# Reading substitutions in a minibinder against a glutamyl-tRNA reductase domain protein

The surface this binder covers is mostly helical, with leucines, isoleucines and alanines lying among charged side chains and a stretch of loop alongside. It belongs to a bacterial tetrapyrrole biosynthesis glutamyl-tRNA reductase dimerisation domain-containing protein.

Target sequence: MTAIQVLQSSAEELQRRAEEHRRLIAAAIDGGDVKGVLDVCGFLDCPHRRRLRETLVEAIAVLEETRRAFKSKQLEVLRKKLIGVLAENA

Starting binder, a helical design of 93 residues: SAKAAHRQLLAMSPRFLAEAQAIVRRAGGDLERSQRELDQLERERNPEVARRFAGVPFTPDERELFDLINDNFWAFIKELGMKHARAIRAANQ

Predicted complex (target, then binder):
């Protein structure tokens, strides 16, 4: 990735994160629980989002390792689903 | 209403984000300068925010919520700005 592409990607990510944050707070205002929402996910690197992302990465790694050991249609479906969720939230 | 004022405050954040990004771009990857000027931006814009909402008759609880939203979005904007500043610094390396 070129330096220009890195900077464009960084700027786009920041805009996306800012829009998500605004929508979160706006919904919280309408719902009457801004303090509760901000306590959970009011920062750029929200502890809950980070923990969920890290857990998803770990789960995918385990599922990939088990695939080498034995085959399971249900585990393969789950693995693909988790990869999709991670990609939407990365 | 107080909810309308809270939403209006939140609606100012795209402008402040744009100003923060301009500061960071001009600093060219200088992280200390970026942090100082982002902190200064907040200090300069808070009186403007105070003037814009001076006529709103907040109860103490509504005032507390207004201040929480304002403090949170500034913390978030500055975190976004410093993340971008680190990207610029890395690109210059």
């Amino acid at each position: 990735m070129t330096a220009i592409q890195v900077l464009q990607s960084s700027a786009e990510e920041l805009q996306r994160r800012a829009e998500e944050h605004r929508r979160l707070i706006a919904a919280a205002i309408d719902g009457g629980d801004v303090k509760g929402v901000l306590d959970v996910c009011g920062f750029l690197d929200c502890p809950h989002r980070r923990r969920l992302r890290e857990t998803l990465v770990e789960a995918i790694a385990v599922l990939e390792e088990t695939r080498r050991a034995f085959k399971s249609k249900q585990l393969e479906v789950l693995r693909k689903k988790l990869i999709g969720v991670l990609a939407e939230n990365a | 209403s107080a909810k309308a004022a809270h939403r209006q405050l939140l609606a100012m954040s795209p402008r402040f984000l744009a100003e923060a990004q301009a500061i960071v771009r001009r600093a060219g990857g200088d992280l200390e300068r970026s942090q100082r000027e982002l902190d200064q931006l907040e200090r300069e814009r808070n009186p403007e925010v105070a003037r814009r909402f001076a006529g709103v008759p907040f109860t103490p609880d509504e005032r507390e919520l207004f201040d929480l939203i304002n403090d949170n979005f500034w913390a978030f904007i500055k975190e976004l700005g410093m993340k971008h500043a680190r990207a610029i610094r890395a690109a210059n390396q």

Every structure and outcome here comes from computation, and no affinity has been measured. Each mutant is built on and compared with the baseline, the best design so far.

## P14K

What happens when lysine replaces P14, which rests against target R22 from the binder's first helix? The mutant is predicted to bind far worse, and no reliable pose emerges. A long, positive side chain may fit poorly beside arginine.

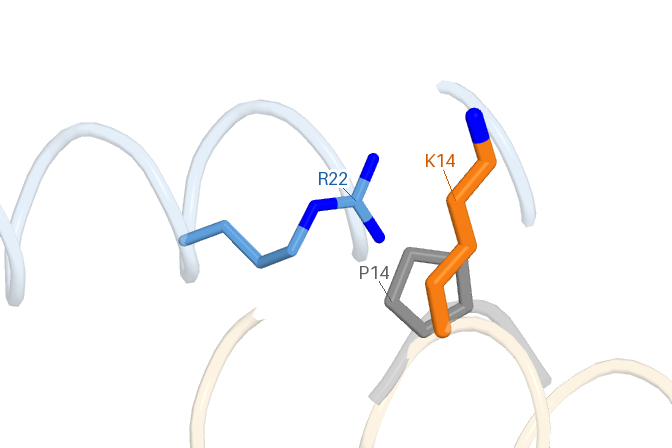
P14K overlaid on the baseline pose near target R22, with the old side chain gray, the new one orange and target residues blue. Here and below, any dashes link polar atoms that lie close in one sampled model; only those that persist from model to model count as bonds in the text.

## S13K and N72H

Binder S13 grazes target R22, while N72, in the third helix, hydrogen-bonds to target H21 and the G42 backbone and touches L38. Do lysine and histidine suit these places? The predicted effect is negative. The new contacts are uncertain, and either substitution could be responsible.

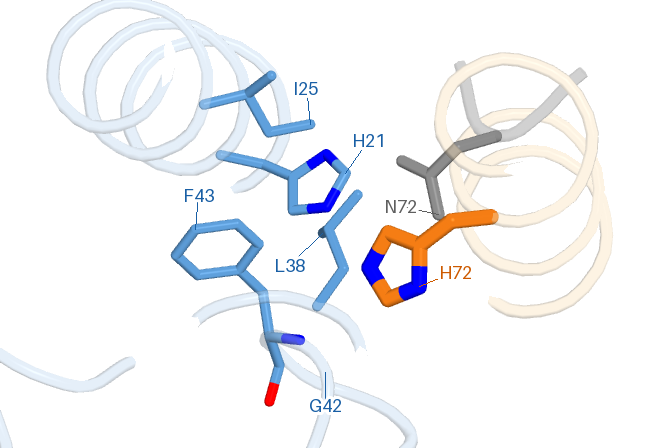
N72H among target H21, L38 and G42.

## L17R

Binder L17 only brushes target L14, Q15 and A18, so what does a longer arginine do? It is computed to be strongly unfavorable. No dependable pose shows why, though a bulky charged group may sit badly near leucine and alanine.

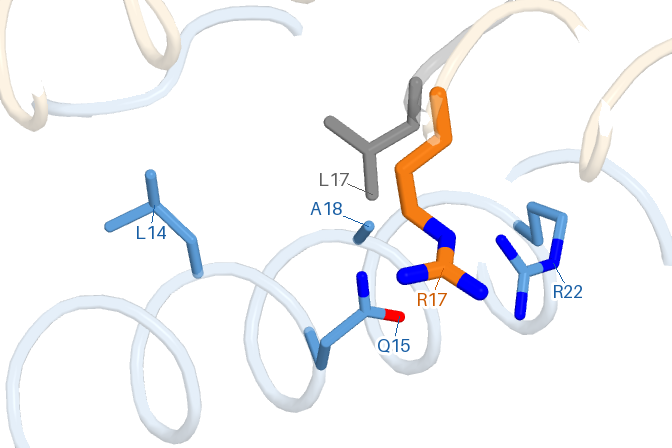
L17R overlaid on the baseline pose, with target L14, Q15, A18 and R22.

## R7A and G81R

Binder R7 touches target I29 and forms a salt bridge with D30, whereas G81 hardly reaches target L14. Can arginine move from one site to the other? This mutant is predicted to bind worse, and its placement is unclear. Losing the charge pair or crowding position 81 could each explain it.

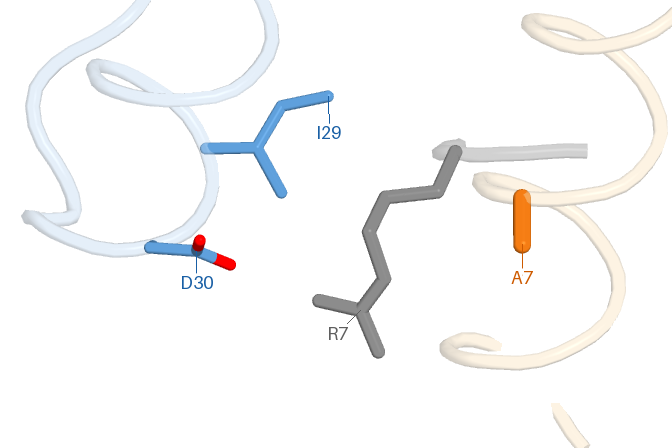
R7A overlaid on the baseline pose beside target I29 and D30.

## L10N

How does asparagine fare in place of binder L10, which nestles against target R22, I25 and A26? The predicted effect is large and negative. The pose is unresolved, but a shorter, polar amide probably cannot replace leucine's nonpolar packing.

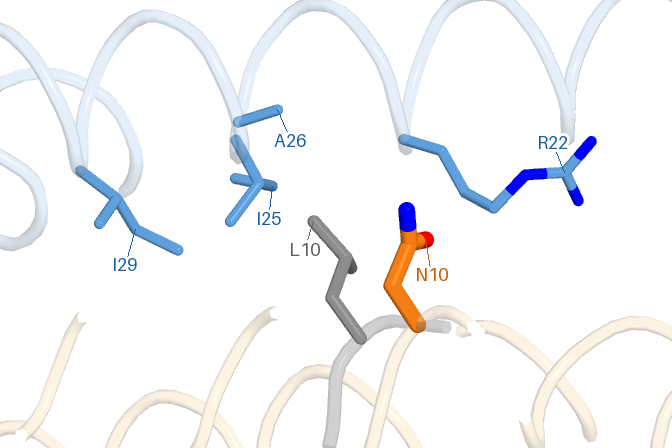
L10N overlaid on the baseline pose, facing target R22, I25 and A26.

## N72F

What if binder N72 trades its hydrogen bonds to target H21 and G42 for an aromatic ring? The trade is computed to be unfavorable. Without a trustworthy structure, excess bulk and lost polarity both remain possible causes.

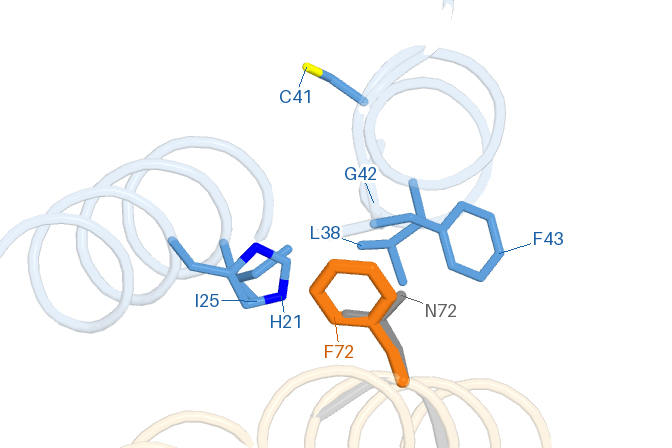
N72F overlaid on the baseline pose amid target H21, L38, G42 and F43.

## F76D and L80E

Binder F76 lies against target R17, H21, F43 and L44, and binder L80 against L14, R17, A18 and L44. With that arginine near both, how do two acids perform? They are predicted to bind far worse, with no settled pose. Stripping a broad hydrophobic contact likely costs more than any charge pairing returns, though the two substitutions cannot be separated.

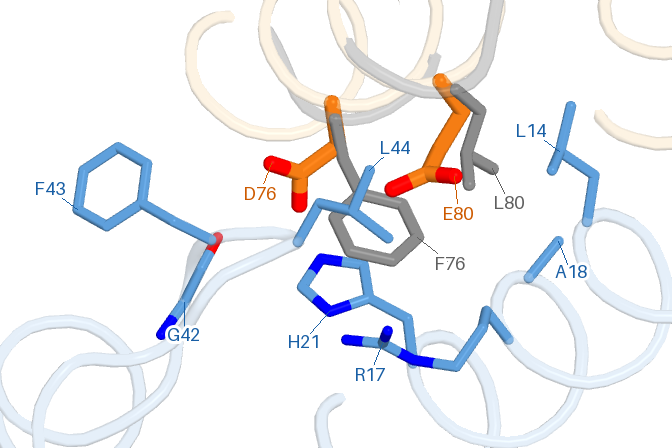
F76D and L80E overlaid on the baseline pose, with target L14, R17, H21 and F43.

## L68E and H84W

Binder L68 contacts target K35 and L38, while H84 hydrogen-bonds to target S10 and touches A11 and L14. What comes of an acid near the lysine and a larger ring near the serine? The pair is computed to be highly unfavorable. Its geometry is uncertain, but lost packing at 68 or crowding at 84 is plausible.

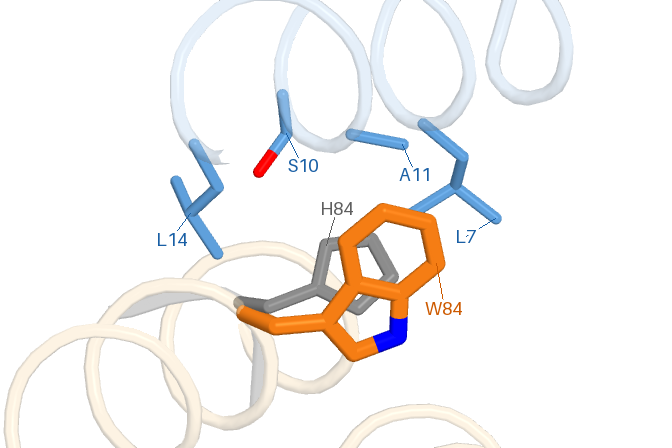
H84W overlaid on the baseline pose near target L7, S10, A11 and L14.

## N72A and H84V

Can small nonpolar residues stand in for binder N72 and H84, hydrogen-bond partners of target H21 and S10 respectively? Predicted binding is much worse, and no clear pose results. Both side chains shrink and lose their polar groups, and either change may matter.

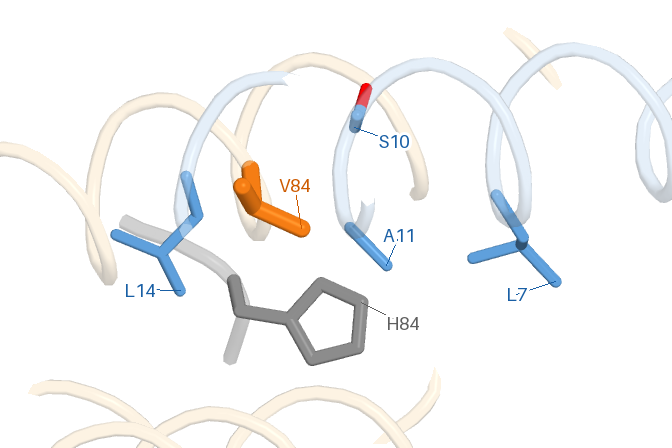
H84V with target L7, S10, A11 and L14.

## K3H

Near the binder's N-terminus, K3 leans on target I29. Does histidine make a difference? Its predicted effect is negative. The complex is not reliably modelled, but a short ring may lack lysine's flexible reach.

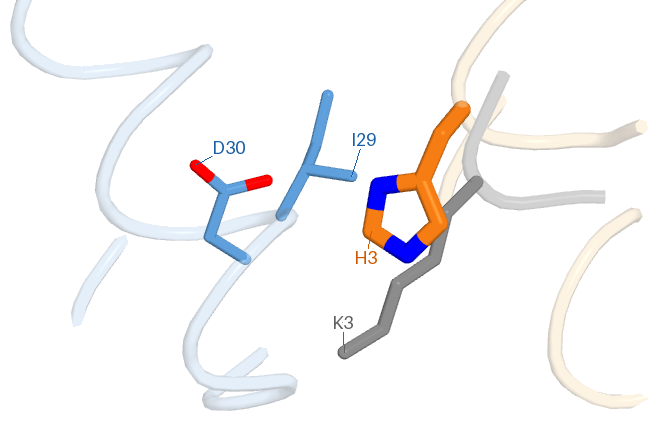
K3H beside target I29 and D30.

## E79Y

Binder E79 touches target L44 and hydrogen-bonds to its backbone. How does tyrosine compare? The mutant is predicted to bind better and becomes the baseline. Y79 settles against D45 in the target's loop, suggesting that a broad ring offers more here than the former hydrogen bond.

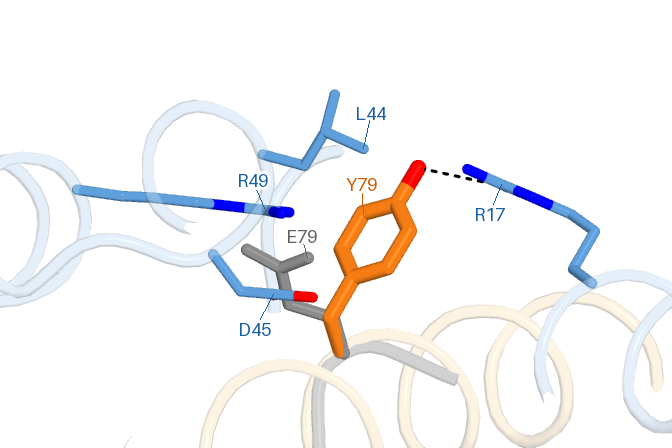
E79Y with target R17, L44 and D45, the old binder overlaid on the new pose.

## H6M and L65D

Binder H6 meets target I29, and L65 now meets target V34 and K35. What follows from making the first less polar and the second acidic? The combination is computed to be favorable, and both substitutions are carried forward.

M6 keeps the I29 contact, while D65 stays against V34 and forms a salt bridge with K35. Binder D61 also pairs with K35, and binder L68 and Y79 gain contacts with target V34 and R17 respectively. Charge complementarity is a likely contributor, although methionine may also suit the isoleucine better.

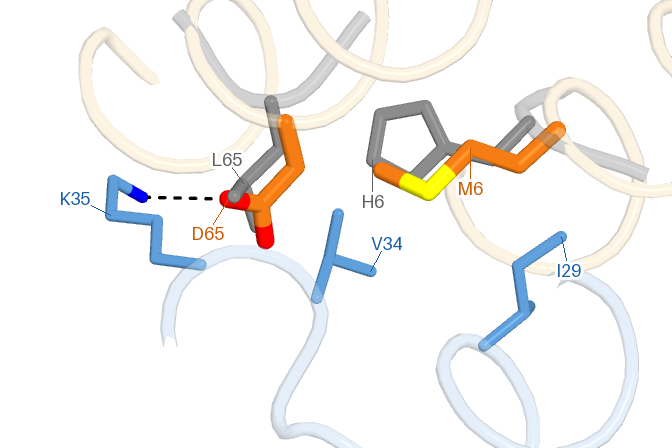
L65D and H6M with target I29, V34 and K35.

## L10D and D65R

Binder L10 covers target R22, I25 and A26, and D65 pairs with target K35. What if 10 becomes acidic and 65 basic? The predicted effect is strongly negative. D10 retains only I25, R65 lies against target G32 and V34, and K35 loses its salt bridges to binder positions 61, 64 and 65. Both lost packing and charge reversal probably contribute.

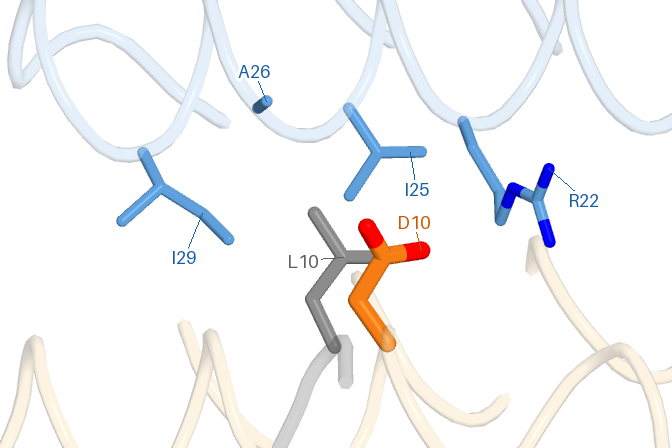
L10D facing target R22, I25, A26 and I29.

## P14I

Would an uncharged isoleucine serve where binder P14 meets target R22? It is predicted to bind far worse, with no convincing placement. Charge repulsion alone therefore seems insufficient to explain this position's sensitivity.

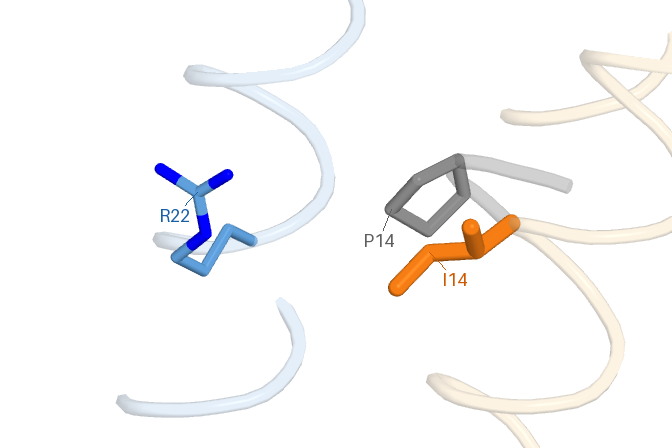
P14I next to target R22.

## P14L

Leucine branches farther from the backbone, so how does it handle P14's contact with target R22? It is computed to be very unfavorable. The new leucine only skims target A18 and R22, and the binder shifts. Binder M6 and S13 gain contacts with target A28 and H21, but R7 loses target D30 and L10 loses target A26. All three replacements suggest that proline's compact shape helps seat this helix.

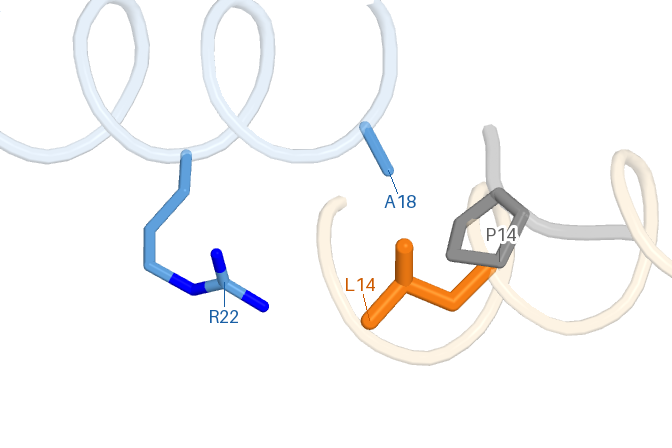
P14L near target A18 and R22.

## N72V

In this baseline, binder N72 hydrogen-bonds to target H21 and touches L38. Is similarly sized valine a match? The mutant is predicted to bind worse. V72 scarcely reaches either partner, binder L68 leaves target V34, and Y79 loses a hydrogen bond to target D45. Asparagine's combination of shape and polarity seems to fit better than any alternative tried.

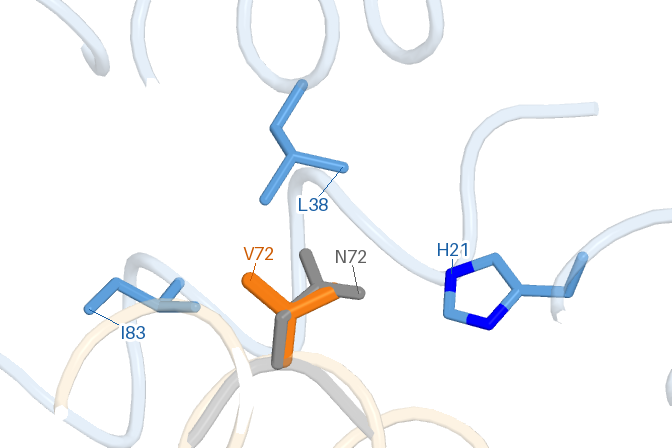
N72V with target H21 and L38, the old binder overlaid on the new pose.

## I69M

Binder I69 sits among target I25, I29 and V34. What does another hydrophobic residue, methionine, do here? The predicted effect is sharply negative. M69 keeps I25 and I29 but loses V34, while binder L68 and Y79 lose target V34 and P47 respectively. This patch apparently needs isoleucine's branched shape as well as its hydrophobicity.

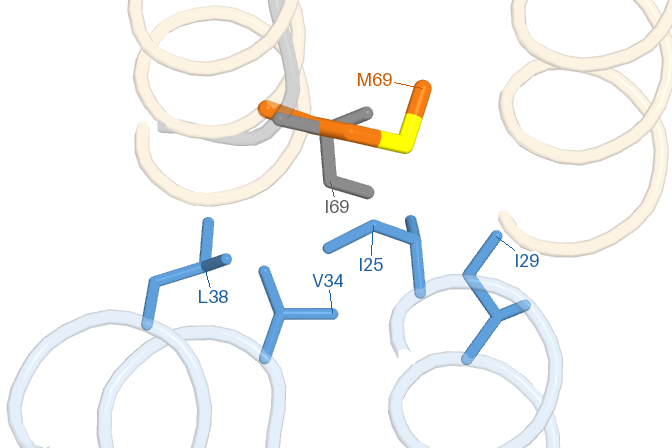
I69M among target I25, I29, V34 and L38.

## R25E and F73I

Binder R25 has no consistent target contact, and F73 only grazes target I25. Do substitutions at such marginal positions register? Together they are computed to be favorable, and both join the baseline. E25 lightly touches target A11, and I73 brushes target H21 and I25. Binder L17 gains packing against target A18, while N72 loses its hydrogen bond to H21, so that bond appears dispensable here. These contacts do not clearly explain the gain.

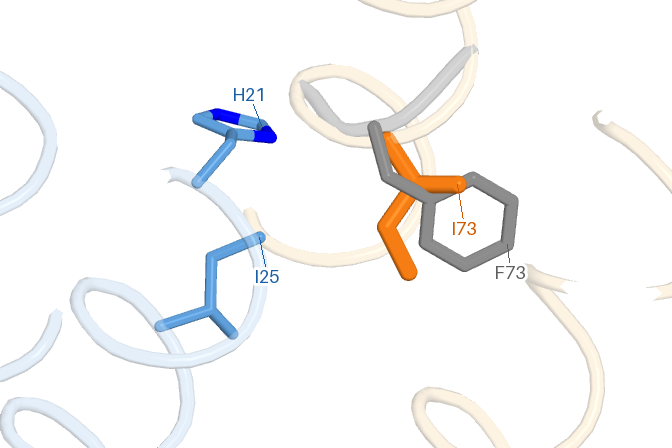
F73I beside target H21 and I25.

## R7K and Q35N

Binder R7 pairs with target D30, while Q35, in the second helix, has no lasting target partner. What do two conservative substitutions change? Predicted binding is about the same, so the baseline stays. K7 keeps the salt bridge and touches target I29. N35 hydrogen-bonds to target R53 and contacts V57, but binder K78 comes near the like-charged R53, perhaps offsetting those additions.

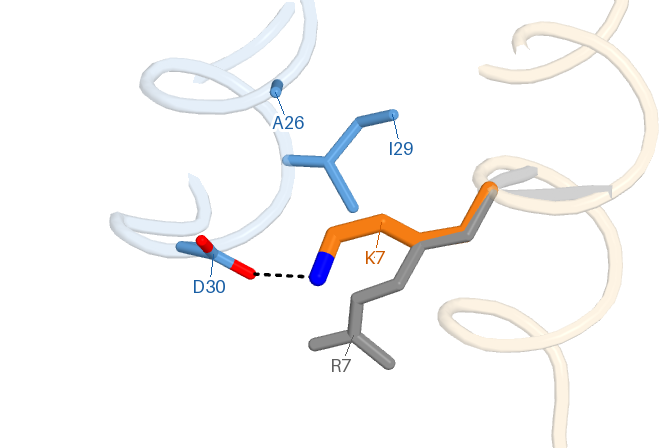
R7K with target A26, I29 and D30, the old binder overlaid on the new pose.

## The resulting design and the target's preferences

The best design carries H6M, R25E, L65D, F73I and E79Y. It has a confidently modelled interface and is predicted to bind far better than the start.

Final sequence: SAKAAMRQLLAMSPRFLAEAQAIVERAGGDLERSQRELDQLERERNPEVARRFAGVPFTPDEREDFDLINDNIWAFIKYLGMKHARAIRAANQ

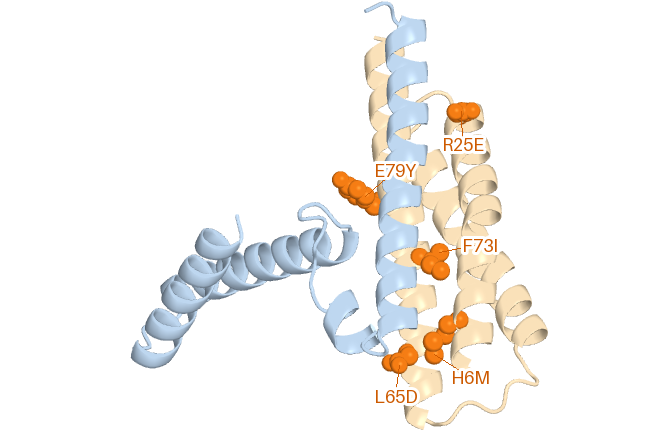
The whole final complex, with the target pale blue, the binder pale orange and side chains that differ from the start as orange spheres.

The predictions favor a closely fitted nonpolar face on the binder's first and third helices. Single substitutions give the clearest evidence: leucine at 10 against target I25 and A26, proline at 14 against R22, leucine at 17 near L14 and A18, and isoleucine at 69 among I25, I29 and V34. They also support binder K3, N72 and an aromatic Y79 beside target D45.

Paired substitutions argue less directly for keeping binder L68, F76 and L80 hydrophobic and H84 next to target S10. They also point to matched charges, with a positive residue at 7 for target D30 and an acid at 65, alongside binder D61 and E64, for target K35. Binder M6, E25 and I73 belong to favorable pairs, but their individual worth is unknown.

The predictions disfavor polar or charged groups in the nonpolar face, larger residues at binder position 14, and probably a positive charge facing target K35. Even an exchange between hydrophobic residues calls for care where it changes the shape of a closely packed side chain.